# Editing a minibinder against an ArsR/SmtB transcription factor

The target is an ArsR/SmtB family transcription factor from Catenulispora.

Target sequence: MDTQAEQYELSHPGDEAVELTAVLSALAEPARLTIVHTVSDYGSEGGMACLDVWEKSGLTATKSTMSHHYKVLREAGLVVMWWVGAKKHVRLRRELMDVRWPGLLDAVLADSSVPRAQQKQ

Starting binder: SPELAAKKKRARELARQVFETRNEVEEAEERGDSEERQEKLENKGARLFRQFKKTLAEVKKLEEEEAAAAN

Modelled complex:
């Protein structure tokens, strides 16, 4: 355990425990939908820092509210999160979503009505 | 060697403090502590993590030096 201080993955449901109703419920909140779009737009395949999501998303939610949103997304099985030191990072469980529900995440991400962060010059 | 053992012990203690700070951050998030309080805890974790990485690099350097001396 001592050697995992560099990185440490937070718990999330195993692949078979992820249920469609939980995924849809987690996506039914405008802020969480915006988070998912932000991670898709700005994250690499290795994800991004949660603080960067907050900045890039344009959301006005507090850090505590954002932390709640991340917990809901993680527990639904939509994201993986991990510590790097004392800061959390996040990425989409894209492969799981694509295997279990082909086309679902793509349809969500194609929706242009979701507010997006303003780009900086 | 005693120097290597001491640095390994320091690295383990720093790792424990990093884990303890992660718990403090999660508890502060659950309580809804102020953004200022949460930022202070995150900064404490970053300082501890930086110290941990520095100490771990020193351990690795000493391990390489002692392995080379044993050849």
């Amino acid at each position: 355990m001592d050697t995992q201080a560099e990185q440490y993955e937070l718990s999330h449901p195993g692949d078979e425990a992820v249920e469609l109703t939980a995924v849809l419920s987690a996506l039914a909140e405008p802020a969480r939908l915006t988070i998912v779009h932000t991670v898709s737009d700005y994250g690499s395949e290795g994800g991004m820092a949660c603080l960067d999501v907050w900045e890039k998303s344009g959301l006005t939610a507090t850090k505590s509210t954002m932390s709640h949103h991340y917990k809901v997304l993680r527990e639904a099985g939509l994201v993986v999160m991990w510590w790097v030191g004392a800061k959390k990072h996040v990425r989409l469980r894209r492969e799981l979503m694509d295997v279990r529900w082909p086309g679902l995440l793509d349809a969500v991400l194609a929706d242009s009505s979701v507010p997006r962060a303003q780009q900086k010059q | 060697s005693p120097e290597l053992a001491a640095k390994k012990k320091r690295a383990r203690e720093l790792a424990r403090q990093v884990f303890e700070t992660r718990n403090e951050v999660e508890e502060a998030e659950e309580r809804g502590d102020s953004e200022e309080r949460q930022e202070k805890l995150e900064n404490k974790g970053a300082r501890l993590f930086r110290q941990f990485k520095k100490t771990l690099a020193e351990v690795k350097k000493l391990e390489e030096e002692e392995a080379a001396a044993a050849n």

All structures and binding outcomes here are computed, and none has been tested by experiment.

## 1. Positions 26, 46 and 56

Problem: What happens when the binder takes glutamate 26 to lysine, alanine 46 to valine and leucine 56 to valine?

Solution: Predicted binding is weaker, and the complex cannot be modelled reliably. In the parent sequence, Glu26 rests against target Trp83, while the other two only graze the target. Reversing a charge may hurt, but the edits cannot be separated.

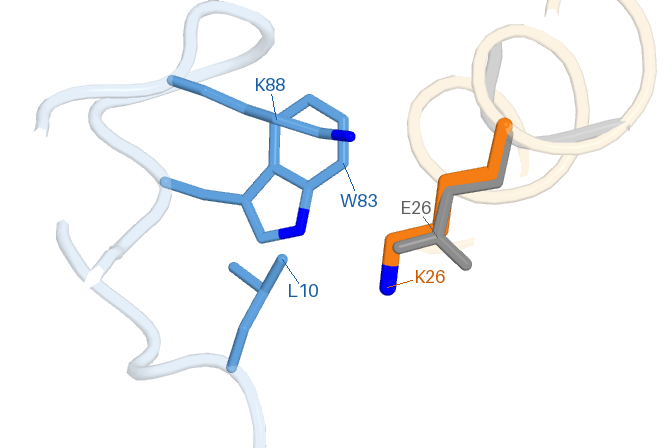
Glutamate 26 to lysine on the parent pose near target Trp83 and Lys88, with the old side chain gray, the new orange and target residues blue. Dashes in these pictures mark polar contacts in a single prediction; the discussion ignores those that don't recur across predictions.

## 2. Positions 25, 29 and 49

Problem: How do valine 25 to glycine, glutamate 29 to arginine and phenylalanine 49 to methionine fare?

Solution: The calculation disfavors them and leaves the pose uncertain. Originally, Val25 meets target Trp83, Glu29 bonds to target Ser67 and Lys88, and Phe49 covers target Glu6 and Gly85. Any of these could be missed.

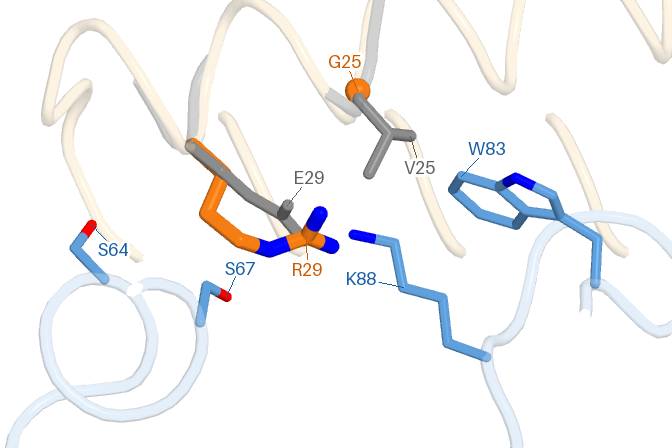
Glutamate 29 to arginine and valine 25 to glycine on the parent pose, near target Ser67, Trp83 and Lys88.

## 3. Position 22

Problem: What does arginine 22 to leucine do?

Solution: The design is predicted to bind worse, with no trustworthy pose. Binder Arg22 lies against target Trp83 and hydrogen-bonds to the backbone of target Ala5 and Gly85. Leucine's side chain cannot make such bonds.

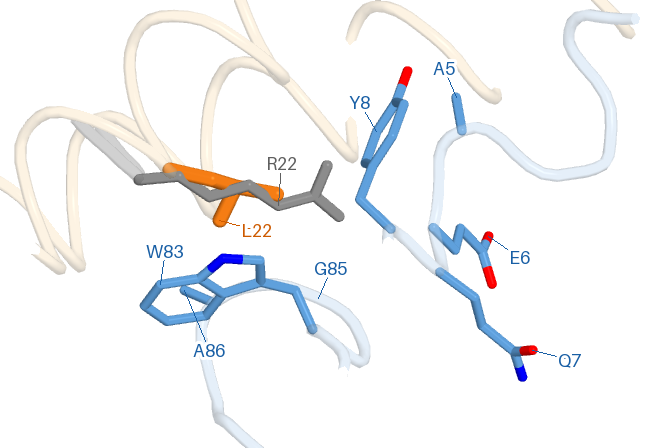
Arginine 22 to leucine near target Ala5, Trp83 and Gly85.

## 4. Positions 19, 35 and 52

Problem: What about phenylalanine 19 to leucine, glutamate 35 to aspartate and phenylalanine 52 to tyrosine?

Solution: Predicted binding is much stronger, and this becomes the parent sequence. Asp35 keeps the hydrogen bond to target Lys63's backbone and adds contact with target Thr62. Leu19 gives up target Tyr8 and only brushes the surface, while Tyr52 keeps phenylalanine's partners. Binder Thr21 also reaches target Ala86. No single edit can claim the gain.

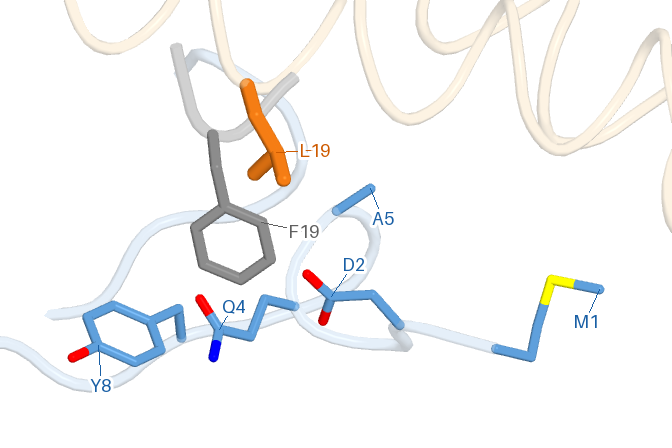
Phenylalanine 19 to leucine near target Gln4, Ala5 and Tyr8.

## 5. Positions 35, 39 and 45

Problem: What follows from aspartate 35 to glutamate, glutamate 39 to lysine and glycine 45 to leucine?

Solution: This is expected to be a weaker binder. Leu45 gains contact with target Trp83 and Ala86, but Glu35 loses the bond to target Lys63, and Lys39 finds no lasting partner. The new packing apparently does not compensate.

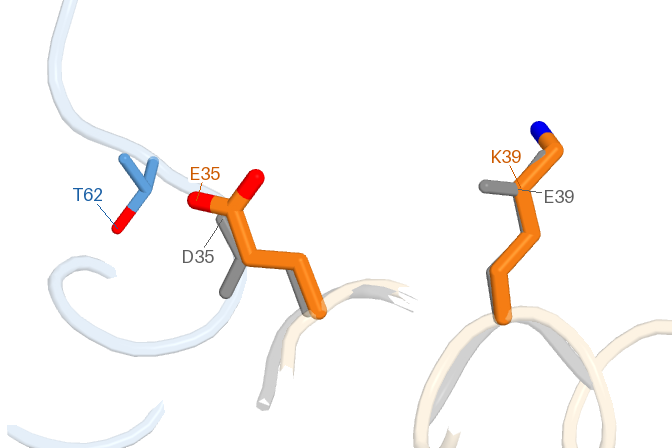
Aspartate 35 to glutamate and glutamate 39 to lysine near target Thr62, with the old binder laid onto the new pose.

## 6. Position 25

Problem: How does valine 25 to phenylalanine fare?

Solution: It brings a large predicted loss. Both residues touch target Trp83, but other binder contacts with target Thr62, Ser64 and Ala86 disappear. The bulky ring may nudge the binder out of place.

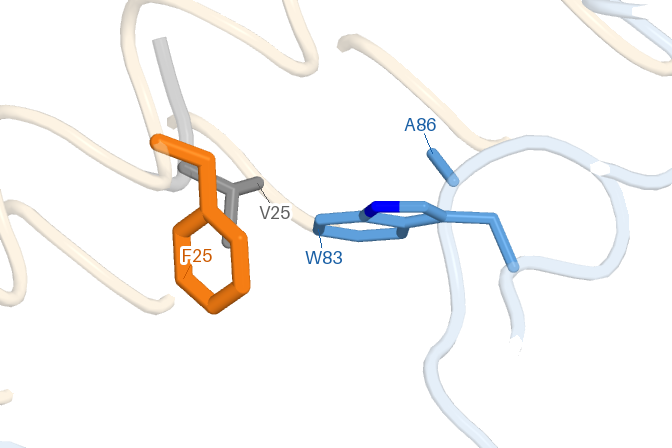
Valine 25 to phenylalanine beside target Trp83 and Ala86.

## 7. Position 22

Problem: What happens with arginine 22 to tyrosine?

Solution: The calculation strongly disfavors it. Tyr22 still hydrogen-bonds to the target backbone and adds contact with target Tyr8, but binder Val18, Thr21 and Glu26 each lose a contact. The rigid ring probably fits less well than flexible arginine.

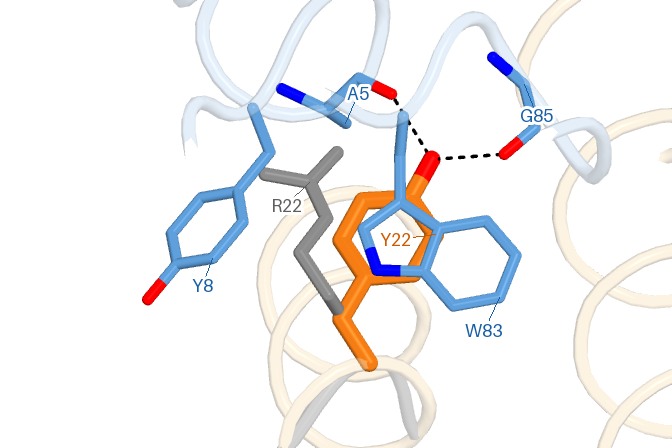
Arginine 22 to tyrosine near target Tyr8, Trp83 and Gly85, with the old binder laid onto the new pose.

## 8. Position 18

Problem: What does valine 18 to isoleucine change?

Solution: The design is predicted to bind better and becomes the parent sequence. Ile18 sits against target Ala5 and Gly85, as valine does, and binder Arg22 now also touches target Ala86. The extra carbon may fill the space beside these small residues more snugly.

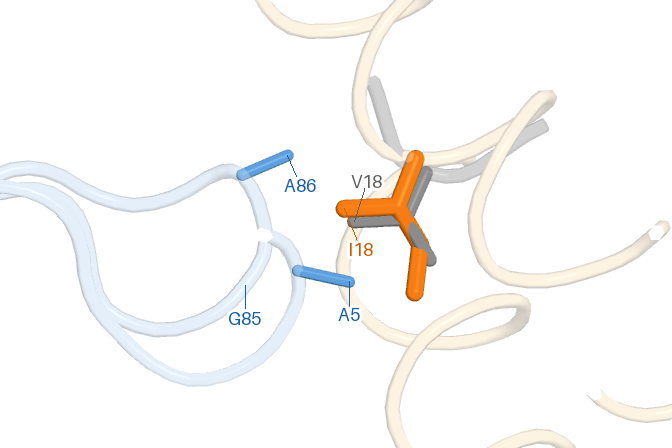
Valine 18 to isoleucine beside target Ala5, Gly85 and Ala86.

## 9. Position 19

Problem: How about leucine 19 to asparagine?

Solution: Predicted binding is weaker. Leucine skims target Gln4 and Ala5, whereas asparagine holds no stable contact, and binder Arg22 loses target Ala86. Asparagine's poorer fit to helices may contribute.

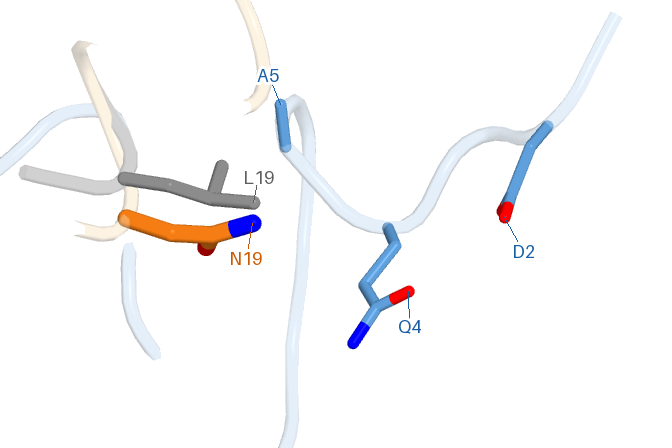
Leucine 19 to asparagine near target Gln4 and Ala5.

## 10. Position 35

Problem: What comes of aspartate 35 to threonine?

Solution: The result is a predicted loss. Threonine only grazes target Trp54 and Lys63, giving up the backbone hydrogen bond and the contact with target Thr62. Aspartate's carboxylate seems better suited to this spot.

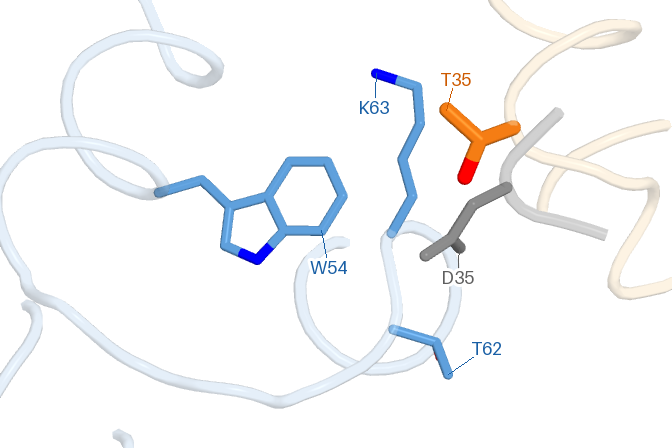
Aspartate 35 to threonine near target Trp54, Thr62 and Lys63.

## 11. Position 26

Problem: What is the effect of glutamate 26 to valine?

Solution: The design is expected to be a much weaker binder. Valine still touches target Trp83 but cannot keep the salt bridge that Glu26 now makes with target Lys88. Negative charge appears to matter here, which also fits design 1.

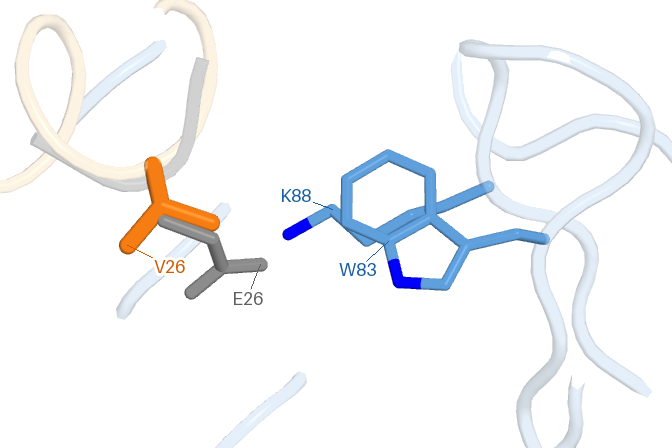
Glutamate 26 to valine beside target Trp83 and Lys88.

## 12. Position 22

Problem: How does arginine 22 to alanine do?

Solution: Predicted binding is far weaker, and no dependable pose emerges. Arg22 bonds to the backbone of target Gln4, Ala5 and Gly85, probably tying two stretches of the target together. A methyl group cannot do that.

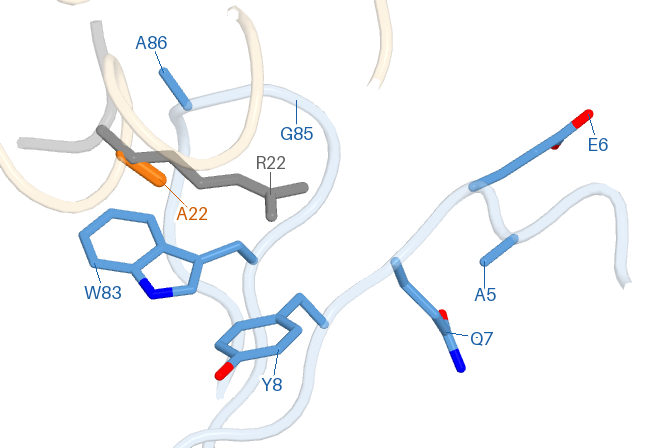
Arginine 22 to alanine near target Ala5, Trp83 and Gly85.

## 13. Position 42

Problem: What results from glutamate 42 to proline?

Solution: It is heavily disfavored by the calculation. Glu42 leans on target Leu51 and forms a salt bridge with target Lys63. Proline keeps neither contact and may also distort the binder's second helix.

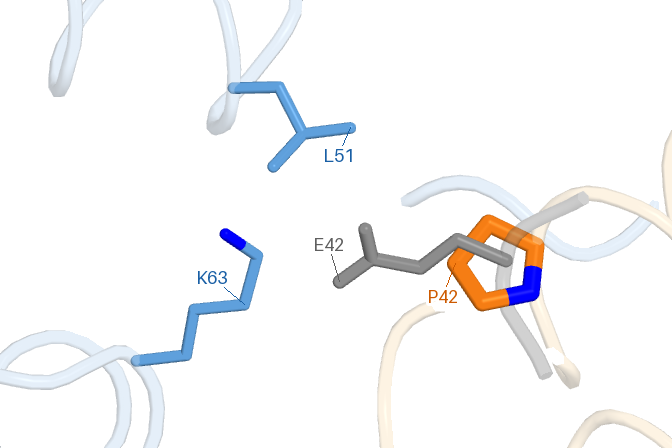
Glutamate 42 to proline near target Leu51 and Lys63.

## 14. Position 35

Problem: What does aspartate 35 to leucine do?

Solution: The design is predicted to bind far worse. Leucine leaves target Thr62 and Lys63 for Leu51, Trp54 and Glu55, and binder Glu29 loses its bonds to target Ser64 and Ser67. The hydrophobic patch seems to draw the binder away from its polar anchors.

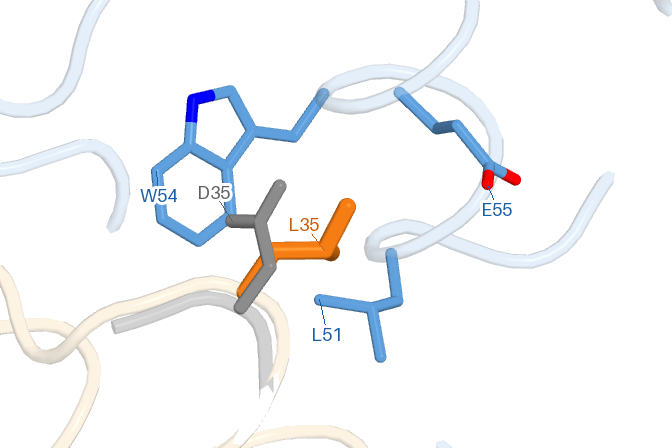
Aspartate 35 to leucine near target Leu51, Trp54 and Glu55, with the old binder laid onto the new pose.

## 15. Positions 19, 39 and 45

Problem: How do leucine 19 to phenylalanine, glutamate 39 to lysine and glycine 45 to leucine combine?

Solution: The predicted loss is large. Phe19 reaches target Tyr8 and Leu45 meets target Trp83 and Ala86, while Lys39 has no steady partner. Binder Ile18 and Thr21 lose their hold on target Ala5, Gly85 and Ala86. Added bulk may displace them, though no edit is isolated.

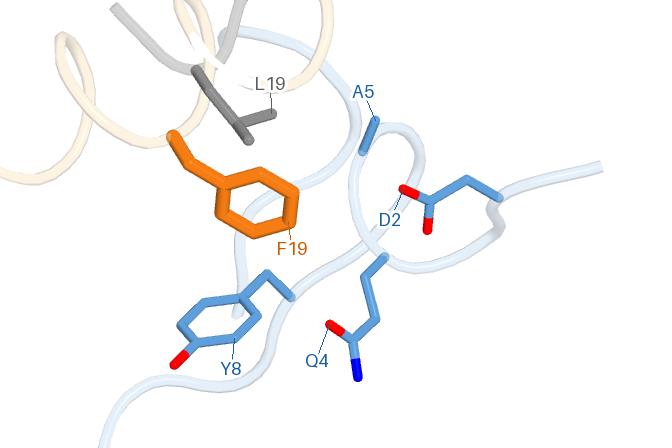
Leucine 19 to phenylalanine near target Gln4, Ala5 and Tyr8.

## 16. Position 38

Problem: What happens with glutamine 38 to tyrosine?

Solution: Predicted binding is weaker. Tyrosine lies against target Lys63 and Ser64 but lacks glutamine's hydrogen bond to the serine, and binder Glu42 stops packing against that lysine. The amide likely suits this polar site better.

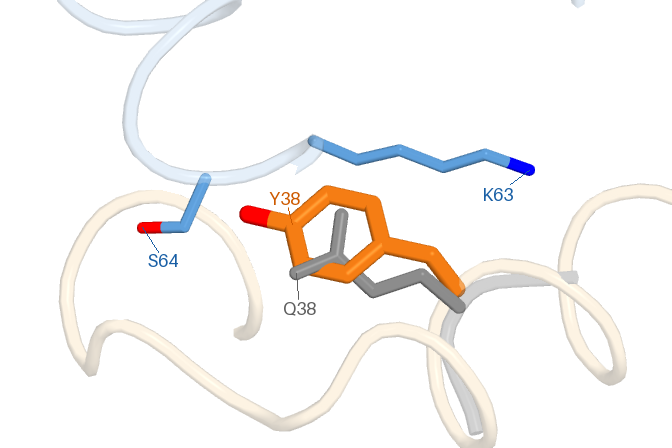
Glutamine 38 to tyrosine beside target Lys63 and Ser64.

## What this target wants

Design 8 is the best overall. It carries valine 18 to isoleucine, phenylalanine 19 to leucine, glutamate 35 to aspartate and phenylalanine 52 to tyrosine, and is predicted to bind far better than the start, with a confidently modelled interface.

Final binder: SPELAAKKKRARELARQILETRNEVEEAEERGDSDERQEKLENKGARLFRQYKKTLAEVKKLEEEEAAAAN

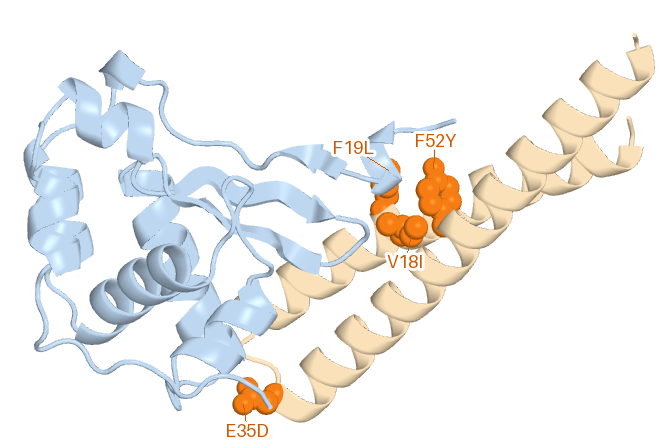
The final complex, with the target pale blue, the binder pale orange and the changed side chains as orange spheres.

On the binder's first helix, the predictions favor Arg22 bonding to the target backbone, with modest hydrophobic residues at 18, 19 and 25. They also favor Glu26 paired with target Lys88. Binder Glu29 shares that lysine, though it is never edited alone.

On the second helix, they favor polar Asp35, Gln38 and Glu42 around target Thr62, Lys63 and Ser64. Binder Phe49 and Tyr52 cover the target's N-terminal region, but their individual value is untested.

The predictions disfavor replacing Arg22, removing the acidic anchors, putting proline at 42, or placing aromatic rings at 22, 25 or 38. Extra packing repeatedly fails to pay when it comes at the cost of existing contacts.